The target is the BRCT domain of DNA ligase from Psychromonas ingrahamii.

Target sequence: PGETPVFGKIIVFTGAMTQGSRGDMEKQAKALGAKVAKSVTGKTSLLVTGDKVGANKINAARDKGVQVLSELDYLALISTY

Starting minibinder sequence: SSKEDRKVIREFERIFAKALRKIIEMGYLDSPEERLDRFARNLIPYMRKKYPKKSARRYARATRRTLRRAKRILKKELKALLNQ

The two are predicted to dock like this:
Amino acid sequence: PGETPVFGKIIVFTGAMTQGSRGDMEKQAKALGAKVAKSVTGKTSLLVTGDKVGANKINAARDKGVQVLSELDYLALISTY
Amino acid sequence: SSKEDRKVIREFERIFAKALRKIIEMGYLDSPEERLDRFARNLIPYMRKKYPKKSARRYARATRRTLRRAKRILKKELKALLNQ
């Protein structure tokens, strides 16, 4: 099917990205059918972390039930569907 | 360093293994080798941006070896399924 693994998911990108700017990552996610948010809430599906993200931010996201992926894990997710 | 290189290569190997398992478990049998090729094609530019040139070349070579191994495993798994 034409659905992507992030279709309909709400994604927050945080930290220093390798693949491109934060804006580039957000455009890519939207092209795959995702929604993008600026900060993690209870509605957030995925937090994608680049470099320089503290453990407190990651733990706070997990406490809200948000799945946390590294930038590399995200690349794998969107590359292998 | 050699120790640091081994850690990075092992991480890429783990991610490839996870991807291969998903392709098999989820039944992504429509062009399963192309799905692995696409992942490798996306990984190599990532490595070149993240790591020094010498290290990135080493990691890219390791990625190509991992890709070949993953394809061999995939072929065996598909053959076994078809022979049921």

All structures and outcomes here come from computed predictions, not from measurements.

## R35K

Binder Arg35, in helix 2, lies against target Tyr81 and hydrogen-bonds to its backbone. Would one anticipate the R35K mutant to bind less well than its parent, the starting design?

Prediction: Yes, far weaker binding is anticipated. The mutant cannot be placed reliably on the target. Lysine keeps the charge, so arginine's reach and flat, hydrogen-bonding tip may be what matter. Arg35 stays.

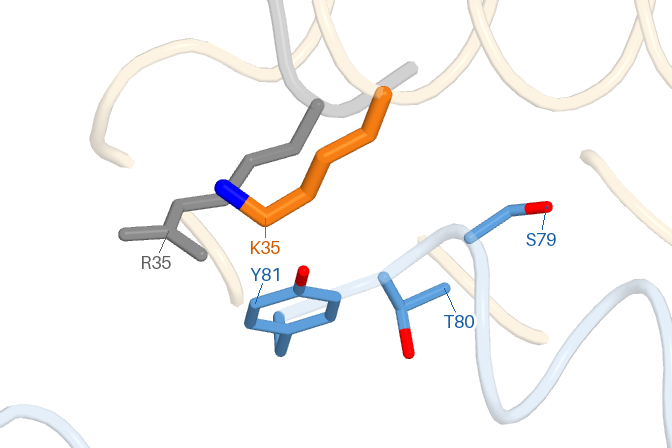
R35K near target Ser79, Thr80 and Tyr81, with the old side chain gray, the new one orange and target residues blue. Throughout, dashed lines are the polar contacts of just the one model drawn; the text goes by what most predictions agree on, which may be fewer bonds.

## F39Y

Binder Phe39, in helix 2, touches target Leu75, Ala76, Ser79 and Thr80. Briefly, what does F39Y do to binding?

Prediction: It impairs it severely. No dependable bound arrangement emerges. The added hydroxyl probably finds too little room against the target helix, and the parent is unchanged.

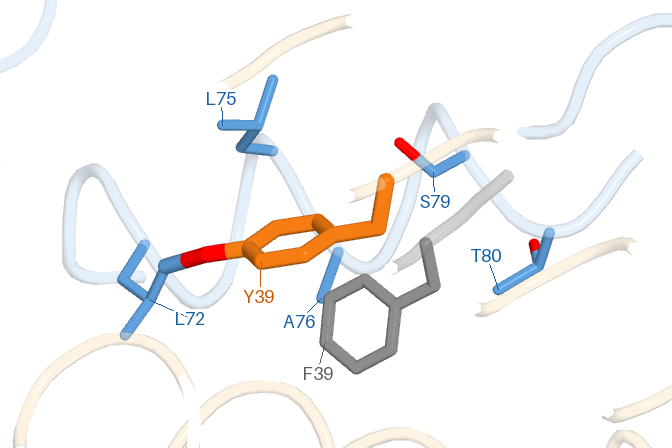
F39Y beside target Leu72, Leu75, Ala76, Ser79 and Thr80.

## I15A

Binder Ile15, in helix 1, rests on target Leu72. Would I15A be a step backward?

Prediction: No, a step forward. Ala15 still touches Leu72, while binder Lys18 gains contact with target Leu72 and Asp73, and binder Lys22 with target Leu77. Binder Phe12, Arg35 and Phe39 each lose some packing. The smaller side chain may let helix 1 settle differently against the target. This mutant becomes the parent.

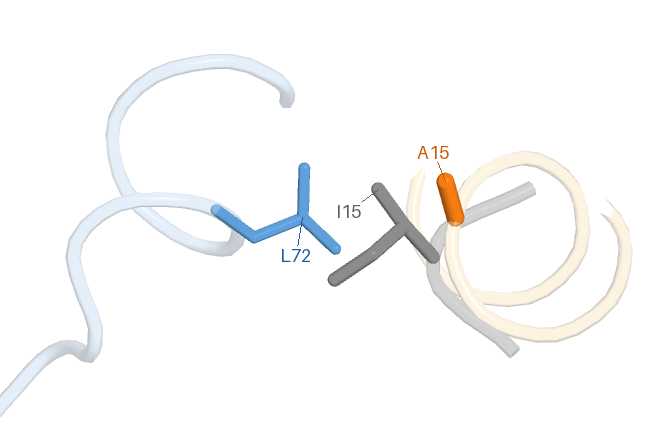
I15A beside target Leu72, with the old binder laid onto the new pose.

## Y28E

Binder Tyr28, in a loop, lies against target Thr80 and Tyr81. Does Y28E weaken or strengthen the binder's grip?

Prediction: It weakens it greatly. Glu28 makes no lasting target contact, and binder Lys18 leaves target Leu72. A charged carboxylate seems a poor substitute for the tyrosine ring on this patch. Tyr28 stays.

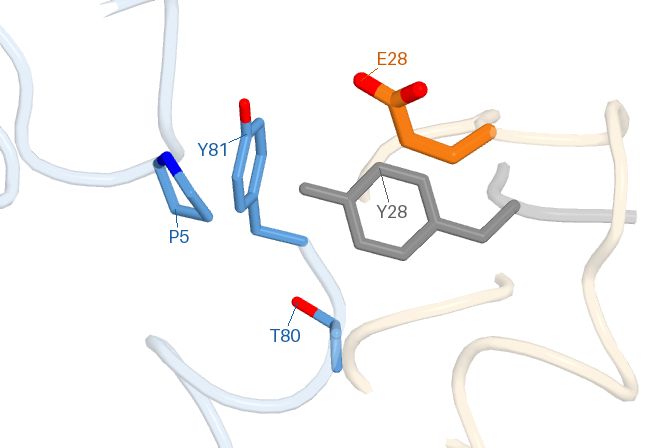
Y28E near target Pro5, Thr80 and Tyr81.

## K22A

Binder Lys22, in helix 1, touches target Leu77. Does K22A damage binding?

Prediction: It doesn't; modelled binding holds steady. Ala22 only grazes target Ala76 and Thr80. Binder Lys50 gains a salt bridge to target Asp51, while binder Lys49 loses packing with target Gln19. The long side chain at position 22 appears dispensable, but without a gain the parent is kept.

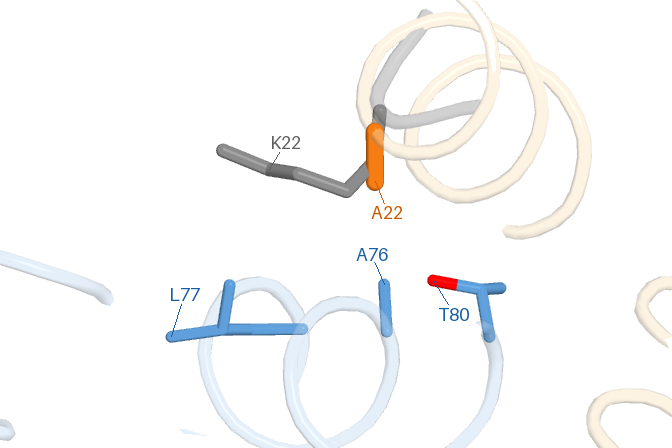
K22A near target Ala76, Leu77 and Thr80.

## Y28M

The ring of binder Tyr28 meets target Thr80 and Tyr81. Would one expect Y28M to bind less well than the parent?

Prediction: Yes, much weaker binding is expected. Met28 reaches the same residues, but binder Lys18 loses target Leu72, and binder Tyr46 and Lys49 lose packing with target Gln19. A flexible hydrophobic chain may not position the binder as tyrosine does. The change is dropped.

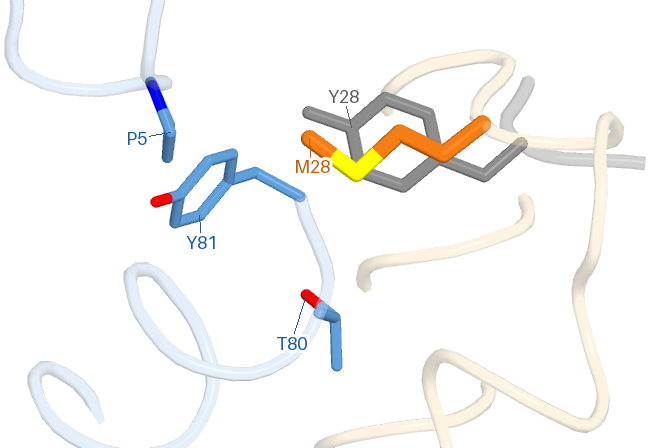
Y28M near target Pro5, Thr80 and Tyr81.

## I23N/Y28W

Binder Ile23, in helix 1, touches target Thr80, and binder Tyr28 touches Thr80 and Tyr81. In short, how does I23N/Y28W affect binding?

Prediction: It impairs it heavily. Asn23 hydrogen-bonds to target Thr80, and Trp28 spreads over target Glu3, Thr4, Pro5 and Tyr81. Binder Arg35 and Lys50 gain contacts, while Lys18, Phe39 and Tyr46 lose some. Burying a polar amide or fitting a larger ring could be costly, but the two effects cannot be separated. Neither change is kept.

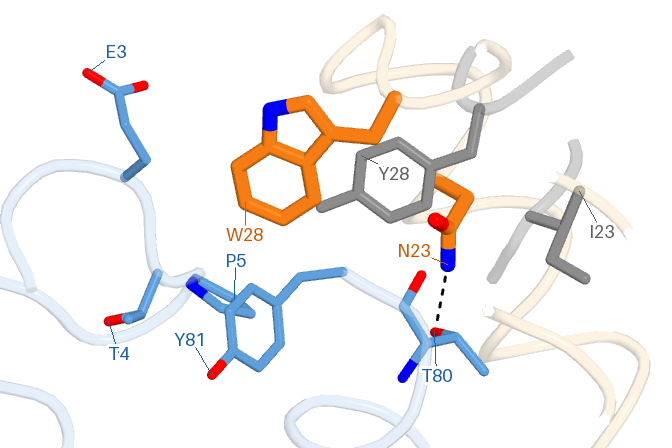
I23N/Y28W among target Glu3, Thr4, Pro5, Thr80 and Tyr81.

## K18R

Binder Lys18, in helix 1, lies along target Leu72 and Asp73, forming a salt bridge with the latter. Would K18R set this binder back?

Prediction: Yes, computed binding worsens. Arg18 retains the salt bridge and the Leu72 contact but no longer packs against Asp73. Close fit may count for more here than charge pairing. The parent stands.

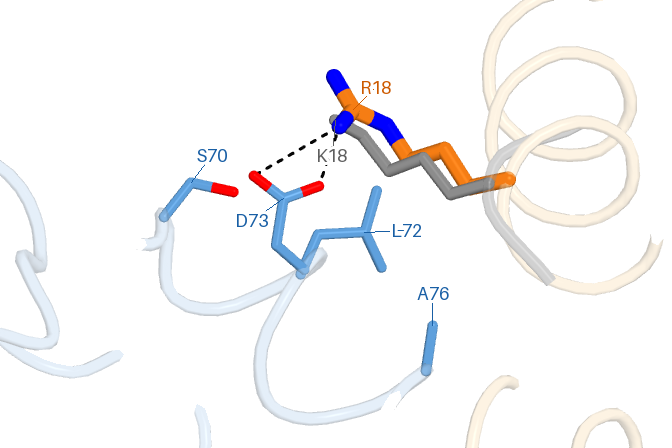
K18R near target Ser70, Leu72, Asp73 and Ala76.

## N42Y

Binder Asn42, in helix 2, touches target Ser79 and hydrogen-bonds to it. Does N42Y loosen or tighten the hold on the target?

Prediction: It loosens it sharply. Tyr42 contacts target Leu75, Ile78 and Ser79, and packing shifts elsewhere, but the hydrogen bond is gone. The site seems to prefer a small polar partner for Ser79 to added bulk. Asn42 stays.

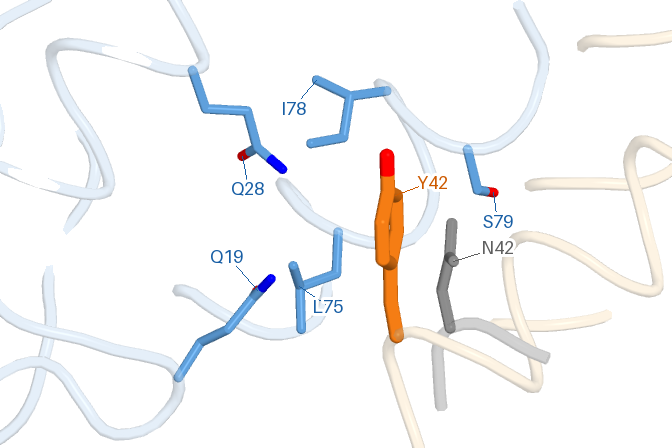
N42Y near target Gln19, Gln28, Leu75, Ile78 and Ser79.

## F39V

In the parent, binder Phe39 sits against target Leu75, Ala76 and Ser79. Does F39V harm binding?

Prediction: It doesn't; modelled binding improves. Val39 meets target Ala76, Ser79 and Thr80. Binder Ala19, Lys22 and Met26 now reach target Ala76, Pro5 and Glu3, respectively, although binder Lys18 and Arg35 give up some contacts. Together with F39Y, this suggests that a compact side chain seats better on the target helix than a ring. The parent is now I15A/F39V.

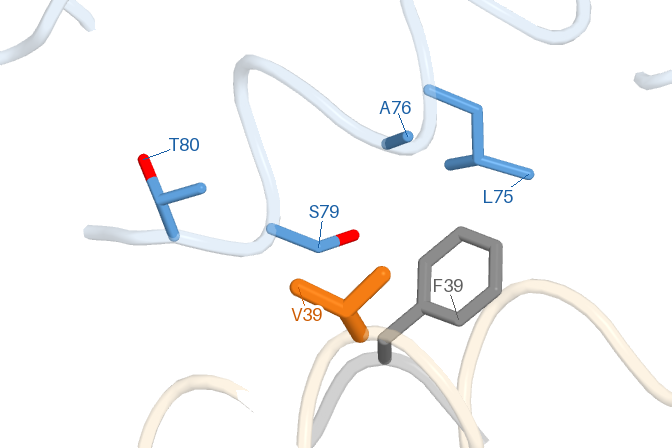
F39V beside target Leu75, Ala76, Ser79 and Thr80.

## N42V

Binder Asn42 still touches and hydrogen-bonds to target Ser79. Should one anticipate poorer binding from N42V than from the parent?

Prediction: Yes, far poorer binding is anticipated. The modelled complex is too uncertain to show contacts. Valine's side chain, though small, cannot hydrogen-bond, which supports the idea that Ser79 needs a polar partner. The change is set aside.

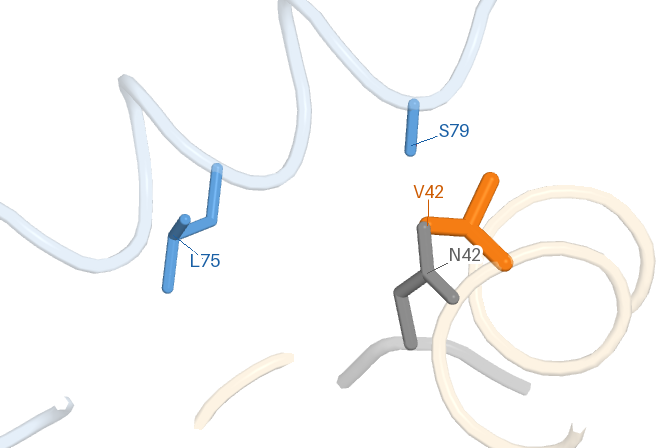
N42V near target Leu75 and Ser79.

## R35T

Binder Arg35 now hydrogen-bonds to the backbone of target Thr80. Briefly, what does R35T mean for binding?

Prediction: It impairs it greatly. Thr35 touches Thr80 without that bond, and binder Arg38 loses its own bond to the same backbone. Binder Ala19 and Lys22 also lose contacts, though Phe12 regains one. As with R35K, the replacement probably cannot reproduce arginine's long reach to the backbone. Arg35 remains.

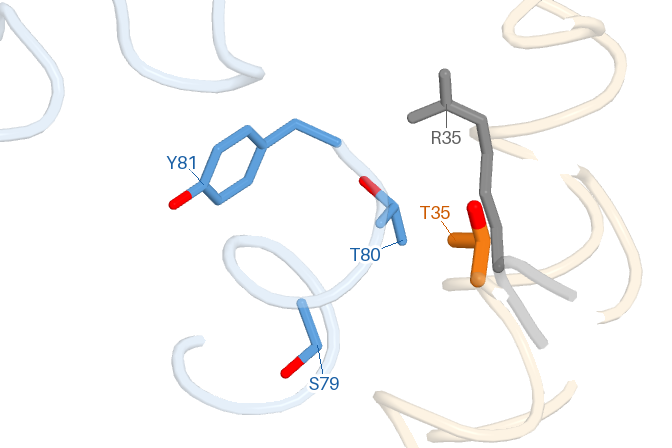
R35T near target Ser79, Thr80 and Tyr81.

## K49Y

Binder Lys49, in helix 2, leans on target Thr18 and hydrogen-bonds to its backbone. Would K49Y be a step backward?

Prediction: Yes, binding is expected to worsen. Tyr49 still touches Thr18 but makes no hydrogen bond. The lost bond, the ring's bulk beside this target loop, or both may be responsible. Lys49 stays.

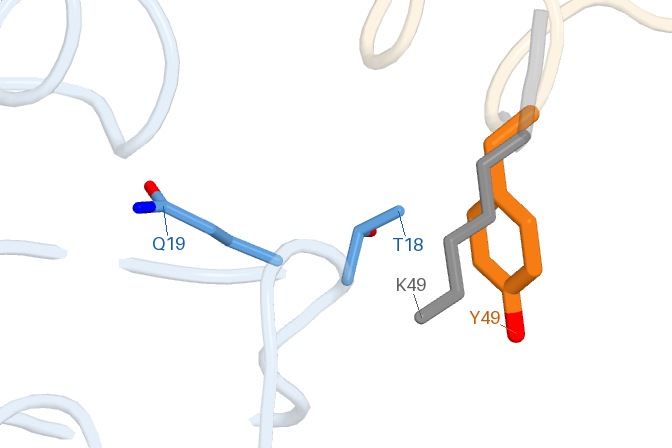
K49Y beside target Thr18 and Gln19.

## K18V

Binder Lys18 now contacts just target Asp73, through packing and a salt bridge. Does K18V weaken or strengthen the grip?

Prediction: It strengthens it. Val18 gives up the salt bridge but nestles against target Asp73 and Leu77, and binder Phe12 returns to target Leu72. Nonpolar packing plausibly outweighs an ion pair that must compete with water. The parent becomes I15A/K18V/F39V.

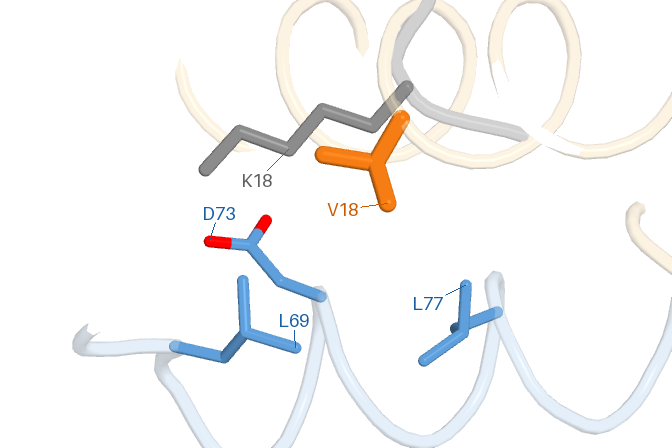
K18V near target Leu69, Asp73 and Leu77.

## R38K

Binder Arg38, in helix 2, hydrogen-bonds to the backbone of target Ser79, Thr80 and Tyr81. Does R38K damage binding?

Prediction: It doesn't; computed binding is stable. Lys38 bonds only to the Tyr81 backbone. A positively charged donor near the end of the target helix may be enough at this position. The parent keeps Arg38.

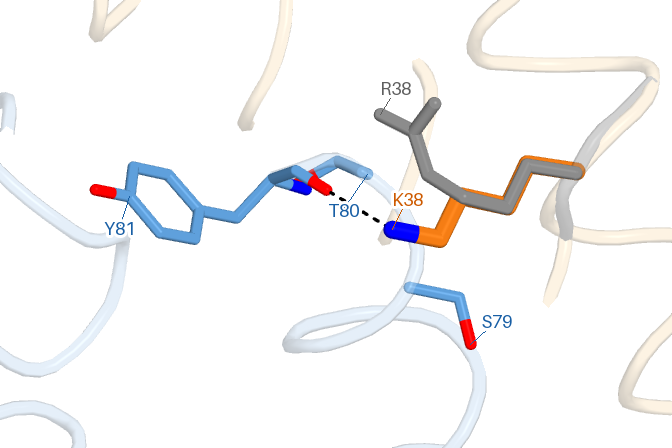
R38K near target Ser79, Thr80 and Tyr81.

## F12I/K22A

In binder helix 1, Phe12 touches target Leu72, and Lys22 touches target Pro5 and Leu77. Would one expect F12I/K22A to bind less well than the parent?

Prediction: No, one would expect better binding. Ile12 only brushes target Leu72, and Ala22 skims target Leu77 and Thr80. Meanwhile, binder Met47 gains contact with target Leu72, and binder Met26 with target Pro5. Trimming the side chains may make room for these methionines. K22A alone was neutral in an earlier parent, so neither change can take sole credit in this one. Both are carried forward.

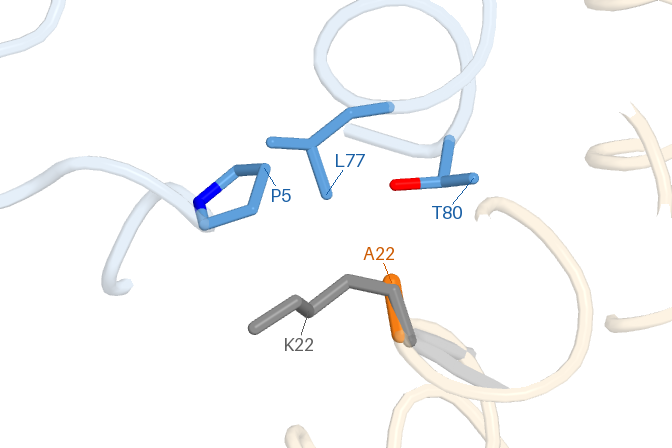
K22A near target Pro5, Leu77 and Thr80.

## N42S/K49T

Binder Asn42 touches target Leu75 and Ser79, hydrogen-bonding to the latter, while binder Lys49 rests on target Thr18 and bonds to the backbone of Thr18 and Gln19. What effect does N42S/K49T have on binding?

Prediction: Essentially none. Ser42 preserves the Leu75 contact and the Ser79 hydrogen bond, consistent with a need for a small polar residue. Thr49 touches Thr18 without the backbone bonds, and binder Arg38 loses its bond to target Ser79. Bulk may therefore explain K49Y better than the lost bond does, although the paired changes could offset each other. The parent is unchanged.

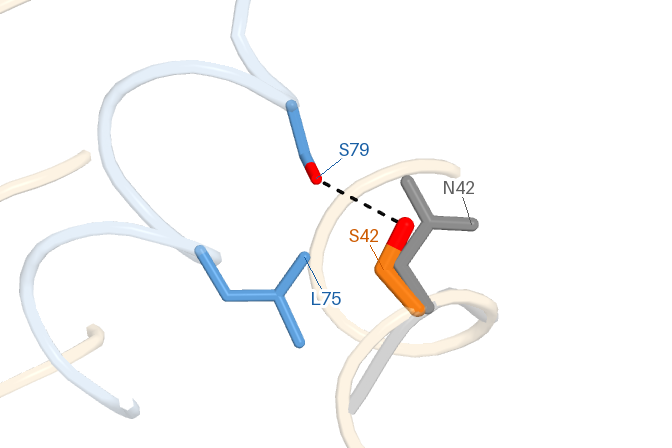
N42S beside target Leu75 and Ser79.

## L67A/L78K

Binder Leu67 and Leu78, in helix 3, make no consistent contact with the target. Would L67A/L78K be a step backward?

Prediction: No, more like standing still. Neither new side chain engages the target, probably because both lie away from the binding face. The changes are not kept.

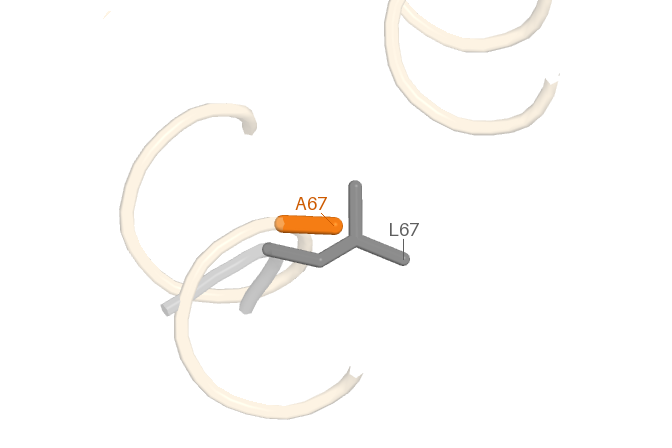
L67A, with no target residue close enough to be drawn.

## What does this target want from a binder?

The best design overall is F12I/I15A/K18V/K22A/F39V, predicted to bind far better than the start and modelled with a confident interface.

Final sequence: SSKEDRKVIREIERAFAVALRAIIEMGYLDSPEERLDRVARNLIPYMRKKYPKKSARRYARATRRTLRRAKRILKKELKALLNQ

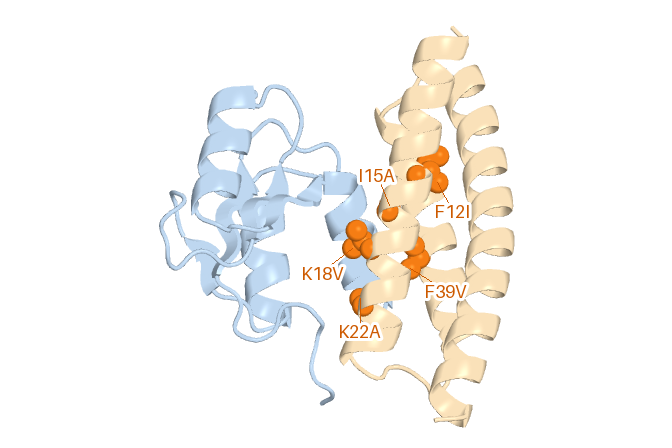
The whole final complex, with the target pale blue, the binder pale orange and side chains that differ from the start as orange spheres.

The predictions favor compact nonpolar side chains against the target helix that runs from Glu71 to Thr80. Binder Ala15 meets target Leu72, binder Val18 meets target Asp73 and Leu77, and binder Val39 meets target Ala76, Ser79 and Thr80. Smaller residues at binder positions 12 and 22 are favored as a pair. Binder Ala19, Ile23, Leu43, Tyr46 and Met47 complete this surface, and binder Arg14 pairs with target Asp73, though none of these is tested on its own.

Around the target's C-terminal end, the predicted preferences are more specific. Binder position 28 favors tyrosine, which in the final model lies against target Thr80 and Tyr81 and hydrogen-bonds to the backbone of target Glu3. Position 35 favors arginine reaching the target backbone, and position 42 a small hydrogen-bonding partner for target Ser79, either asparagine or apparently serine. Position 38 accepts arginine or lysine, and position 49 tolerates threonine in place of lysine, at least alongside Ser42.

The predictions argue against aromatic rings at binder positions 39, 42 and 49, valine at 42, arginine at 18, and every tested replacement of Tyr28 or Arg35. Extra contacts or a salt bridge do not guarantee a predicted gain. What they favor is a close fit along the target helix that preserves the anchoring residues near its end.